Researcher: The target is a DUF1330 domain-containing protein from Mycobacteriaceae.

Target sequence: MTELPDISGALNDFPADAPVQMVNLLKFKEPDGLDSYLQYGAGVAPLLERAGAKVRYGGSMPAVLLGEEAKPWWDVILIVEYPTPAAFLEMVTSEEYAAVHVHRAAALERGELIATSNWPLTA

Starting minibinder: SKLYGFDFDEMAQKYKNLPSPKAGLIEMFIEMMEYVVNGEKKFTEEQKLEMLEEMKKTFKKVLKQ

A model of the two together, with the target as the first chain:
């Protein structure tokens, strides 16, 4: 099981004074996983606001157009931007977050959280 | 129905024709989260729970139509 020090170490390579985008790839448990995730969403929303986070993209019904797999393992992609890596770390290590995270854990058959930085595209 | 400036009927109509009811509900949830988190308006925990329940109720109603 990955611990908090591993997360912090992975984020040390990201610019400390720039936004980080957290890519959530989510597969919900049947039959009630989505309901649990909605409860998590309502509970985490104030923490996201306090952290200065922005919901940048949400998508469902993924289809593979180019690739070797017939379809992705995940149901939903959700991308949340935090103003800095420290803002994310402060939120996810808080007692308030731990209290709502139980609903996220109950919701997911499988989940991945992947940090990315902005790619400086001109178009 | 509208609560706190979010039009649940409009969103339910937008997503009622997705291949599954769960996909529609997910898309409504994403819209609601963008509204609640990204906006300048602040909502109490009670208001957010009301919005969540209204989202589920409205989507179910629209799917029956």
């Amino acid at each position: 099981m990955t611990e908090l020090p591993d997360i912090s170490g992975a984020l040390n390579d990201f610019p400390a004074d720039a936004p980080v985008q957290m890519v959530n790839l989510l597969k919900f448990k049947e039959p009630d996983g989505l309901d649990s995730y909605l409860q998590y969403g309502a509970g985490v929303a104030p923490l996201l606001e306090r952290a200065g986070a922005k919901v940048r993209y949400g998508g469902s019904m993924p289809a593979v157009l180019l690739g070797e797999e017939a379809k992705p393992w995940w149901d939903v992609i959700l991308i949340v931007e935090y103003p800095t890596p420290a803002a994310f770390l402060e939120m996810v290590t808080s007692e308030e977050y731990a209290a709502v995270h139980v609903h996220r854990a109950a919701a997911l058959e499988r989940g991945e959280l992947i940090a990315t930085s902005n790619w400086p595209l001109t178009a | 129905s509208k609560l706190y400036g979010f039009d649940f009927d409009e969103m339910a109509q937008k997503y009622k024709n997705l291949p599954s009811p769960k996909a529609g509900l997910i898309e409504m949830f994403i819209e609601m989260m963008e509204y609640v988190v990204n906006g300048e308006k602040k909502f109490t925990e009670e208001q957010k729970l009301e919005m969540l329940e209204e989202m589920k109720k409205t989507f179910k109603k629209v799917l029956k139509q």

All structures and binding effects here are computed estimates, not measurements.

The first round changes binder F to Y at position 29, where F29 rests against target Y37, L38 and G41. Is binding stronger or weaker?

Modeller: Weaker, by prediction, so the parent, our best design so far, keeps F29. Tyrosine meets the same residues, but its hydroxyl may be costly to bury in this largely nonpolar patch.

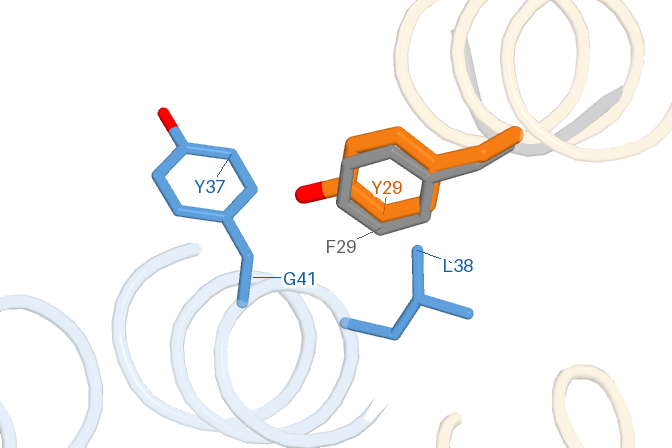
F to Y at position 29, with the old side chain gray, the new one orange, and target Y37, L38 and G41 blue. In every panel, a dashed line is a polar contact in that particular model; some don't hold up in repeat predictions, and the text doesn't count them.

Researcher: Binder L18, in a loop, touches target M61. Is L to M at position 18 an upgrade or a downgrade?

Modeller: Neither; a predicted sideways move, and L18 stays. Methionine also touches target M61, probably offering a similar greasy surface.

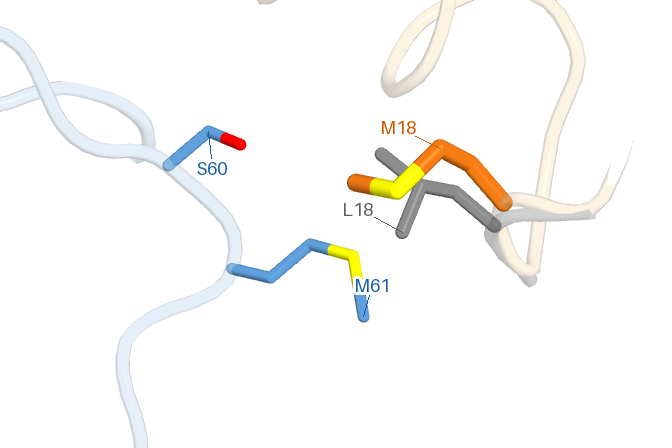
L to M at position 18, beside target S60 and M61.

Researcher: Binder I30, in helix 2, lies against target G58. What happens with I to L at position 30?

Modeller: Predicted binding is roughly unchanged, so I30 stays. Leucine covers target G58 and G59, and binder K48 gains target A42, but binder L25 and K56 lose target L38. These shifts may cancel.

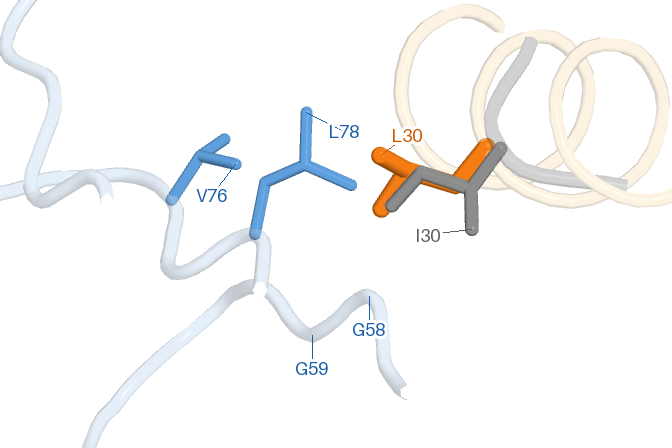
I to L at position 30, with target G58, G59, V76 and L78.

Researcher: Binder I26 nestles against target F28, L34 and V76, and binder K56 touches target L38. Is I to L at position 26, with K to Q at position 56, favourable?

Modeller: No, it is predicted to be unfavourable, and neither is kept. The binding pose is uncertain. Leucine's different branching may fit that hydrophobic cluster poorly, though either change could be responsible.

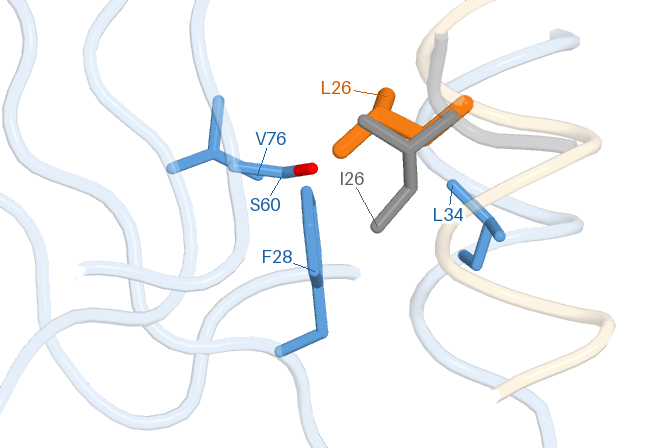
I to L at position 26, with target F28, L34, S60 and V76.

Researcher: Binder K22 forms a salt bridge with target E30, hydrogen-bonds to the target's P31 backbone and touches its L34. Does K to W at position 22 make binding stronger or weaker?

Modeller: Far weaker in the prediction, so K22 stays. No reliable pose emerges. Tryptophan removes the charge pairing and probably adds awkward bulk.

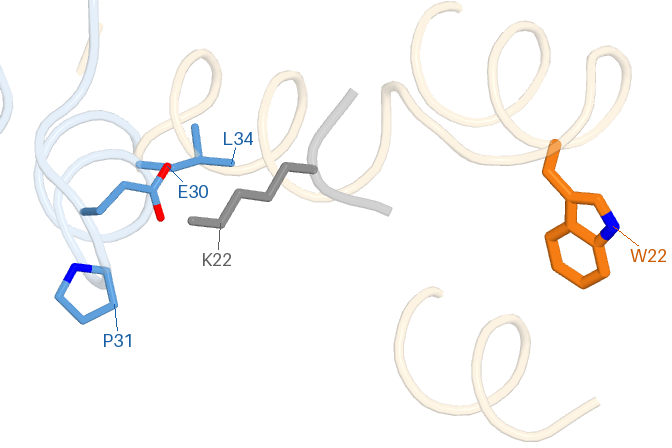
K to W at position 22, laid onto the parent's pose near target E30, P31 and L34.

Researcher: Binder loop residue P19 touches target M61, while binder V36 grazes target A45 and E49. Is P to F at position 19, with V to N at position 36, an upgrade or a downgrade?

Modeller: A large predicted downgrade, and both are dropped. The binder cannot be placed reliably. Losing proline may loosen the loop, and asparagine may weaken helix 2, but their effects cannot be separated.

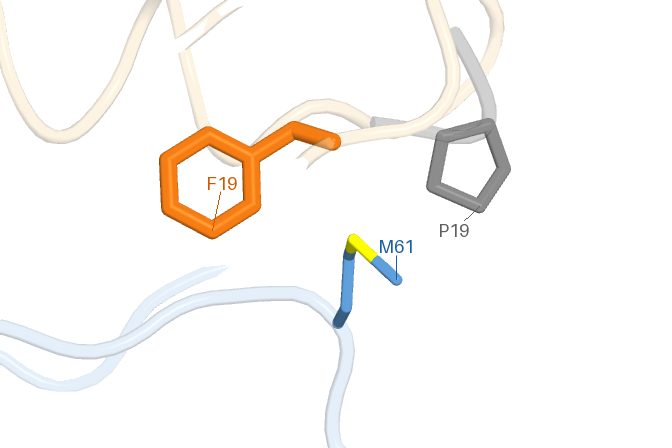
P to F at position 19, laid onto the parent's pose beside target M61.

Researcher: Binder D9, in helix 1, has no consistent target contact, and binder L52, in helix 3, meets target L38. What happens with D to E at position 9 and L to V at position 52?

Modeller: Predicted binding improves, and both enter the parent. Binder E9 still lacks a steady partner, V52 keeps target L38, and binder K48 and L49 gain target A42. The smaller valine may let helix 3 settle closer, though neither change is tested alone.

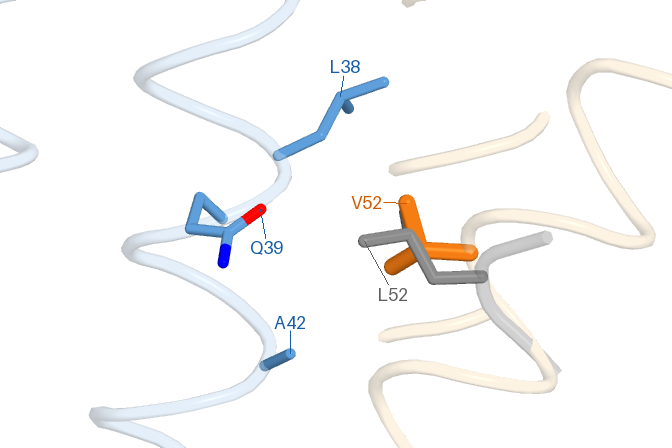
L to V at position 52, with target L38, Q39 and A42.

Researcher: Binder A23 touches target M61. Is A to Y at position 23 favourable?

Modeller: Neutral, as modelled, so A23 stays. Tyrosine reaches target S60 and M61, while binder K22 loses target L34. There seems to be room for the ring, but little reward.

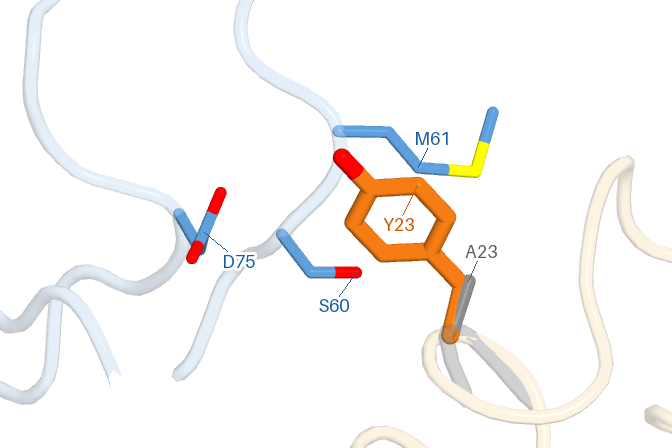
A to Y at position 23, with target S60, M61 and D75.

Researcher: Binder V37 sits against target A45, L48 and V55. With V to W at position 37, is binding stronger or weaker?

Modeller: Far weaker, the prediction says, and V37 stays. No dependable pose appears. Tryptophan is probably too large for this space between the target's helix and strand.

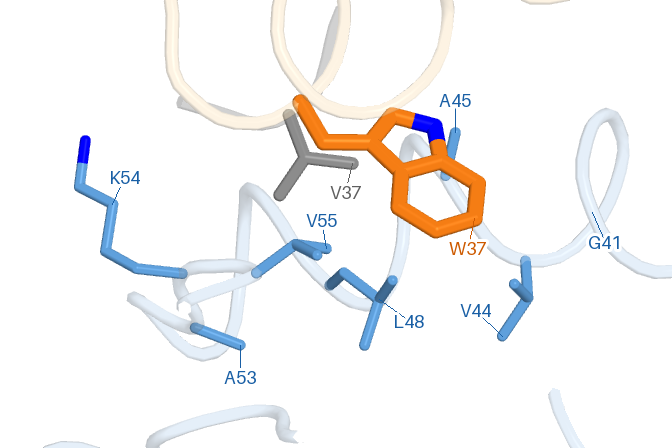
V to W at position 37, among target residues including A45, L48 and V55.

Researcher: At that same site, is V to F at position 37 an upgrade or a downgrade?

Modeller: A large computed downgrade, so the parent stands. The pose is again unresolved. Both aromatics fare badly, suggesting that hydrophobicity cannot make up for excess size here.

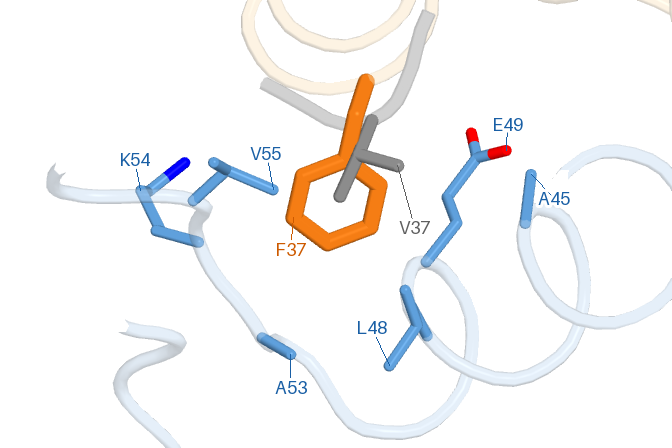
V to F at position 37, among target residues including A45, L48 and V55.

Researcher: Binder V52 and M55 both lean on target L38. What happens with V to Q at position 52 and M to F at position 55?

Modeller: Predicted binding gets much weaker, and neither is kept. There is no trustworthy pose. A polar amide beside target L38, a rigid ring replacing flexible methionine, or both may spoil the packing.

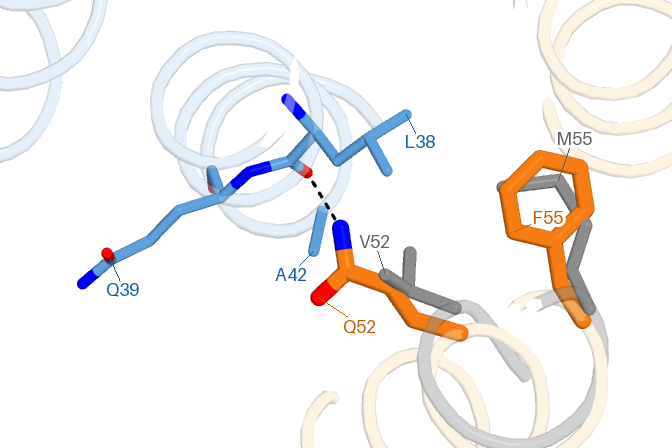
V to Q at position 52 and M to F at position 55, with target L38, Q39 and A42.

Researcher: Binder V36 only brushes target A45 and E49. Is V to I at position 36 favourable?

Modeller: No, unfavourable by prediction, so V36 stays. Isoleucine brushes the same residues, and the contacts do not explain the loss.

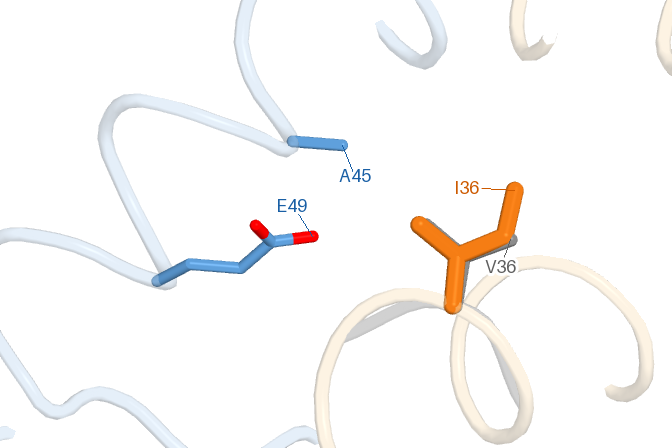
V to I at position 36, near target A45 and E49.

Researcher: Binder E45, in helix 3, touches target G43. Does E to V at position 45 give stronger or weaker binding?

Modeller: Stronger, as predicted, and V45 joins the parent. It rests on target P46, whose nonpolar ring probably suits valine better than a charged glutamate.

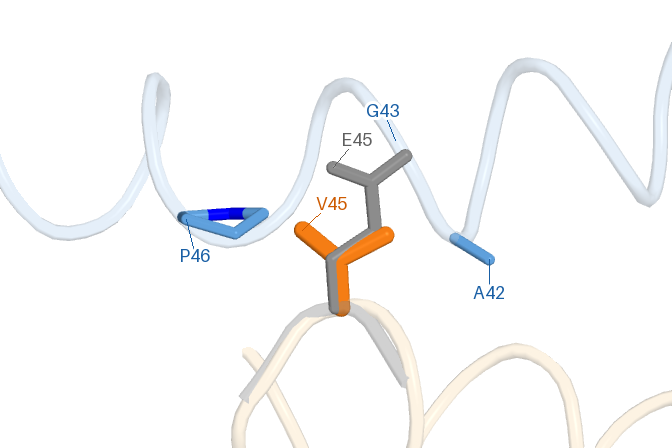
E to V at position 45, with target A42, G43 and P46.

Researcher: Binder A23 still touches target M61. On this parent, is A to Y at position 23 an upgrade or a downgrade?

Modeller: Neither; the prediction moves sideways, and A23 stays. Tyrosine touches target S60 and M61 and now hydrogen-bonds to target D75. That bond may merely replace bonds to water.

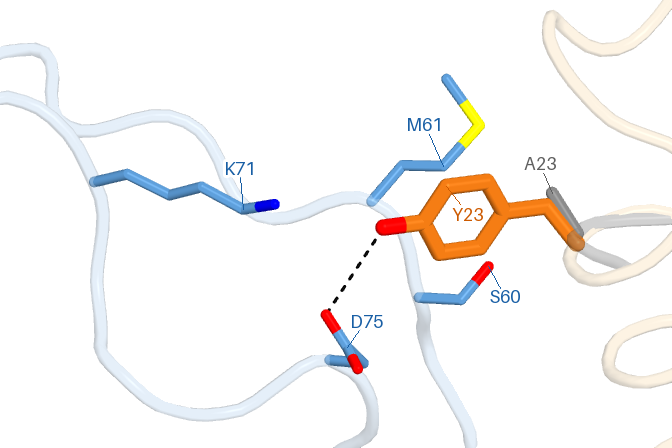
A to Y at position 23, with target S60, M61, K71 and D75.

Researcher: Binder K48 lies along target A42, A45 and P46 and forms a salt bridge with target E49. What happens with K to V at position 48?

Modeller: Modelled binding improves, and V48 is carried forward. It touches only target A42, while binder V45 gains target G43. A shorter side chain may let the helices fit more snugly, outweighing the lost bridge.

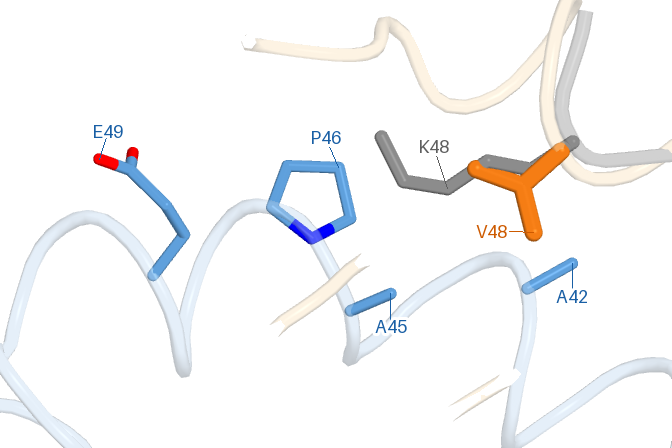
K to V at position 48, with target A42, A45, P46 and E49.

Researcher: Given that contact between binder V48 and target A42, is V to A at position 48 favourable?

Modeller: Neutral in the prediction, so V48 stays. Alanine keeps target A42, and binder L25 gains target L38. Being small and nonpolar seems sufficient here.

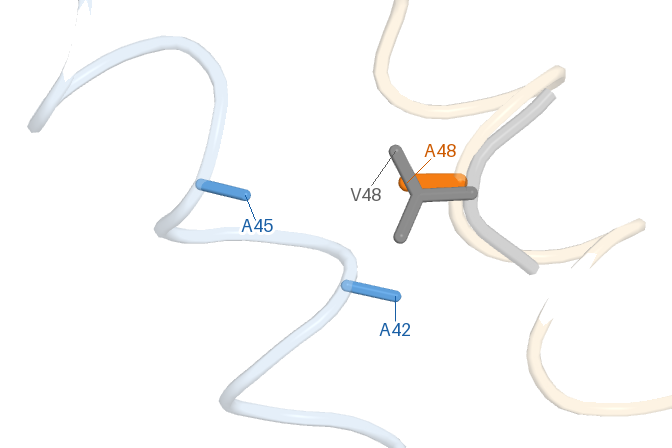
V to A at position 48, with target A42 and A45.

Researcher: Binder E27 hydrogen-bonds to target S60, and binder L49 touches target A42. With E to M at position 27 and L to R at position 49, is binding stronger or weaker?

Modeller: Neither; predicted binding is about equal, and the parent stands. Methionine trades the hydrogen bond for contact with target G59, while arginine only skims target A42. Both positions may be tolerant, or the effects may offset each other.

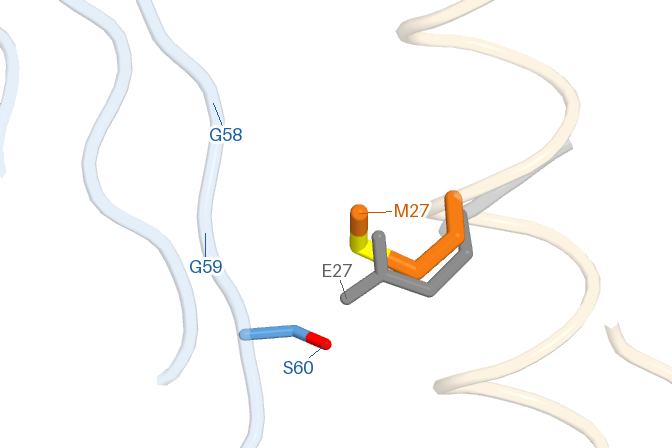
E to M at position 27, with target G58, G59 and S60.

Researcher: Which design is best overall?

Modeller: The one carrying D to E at position 9, E to V at position 45, K to V at position 48 and L to V at position 52. It is predicted to bind far better than the start, with a confidently modelled interface.

Final sequence: SKLYGFDFEEMAQKYKNLPSPKAGLIEMFIEMMEYVVNGEKKFTVEQVLEMVEEMKKTFKKVLKQ

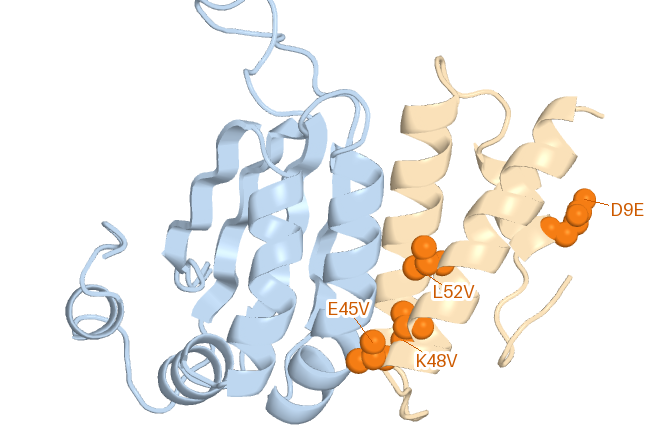
The final complex, with the target pale blue, the binder pale orange and side chains that differ from the start as orange spheres.

Researcher: What does this target want from a binder?

Modeller: The predictions favour a closely fitted hydrophobic face on binder helix 2: I26 against target F28, L34 and V76, F29 against target Y37, L38 and G41, and compact V37 against target A45, L48 and V55. Charge pairs flank it, with binder K22 meeting target E30 and binder K42 meeting target E49, though no round tests K42.

On binder helix 3, they favour small nonpolar side chains: valine at 45 against target G43 and P46, and valine or alanine at 48 against target A42. Valine at 52 appears to suit target L38, although its gain comes in a paired change.

Extra contacts at binder position 23 bring no predicted benefit. The predictions argue against aromatics at 37, tryptophan at 22, tyrosine at 29 and isoleucine at 36, and against the paired changes tried at 26 and 56, 19 and 36, and 52 and 55.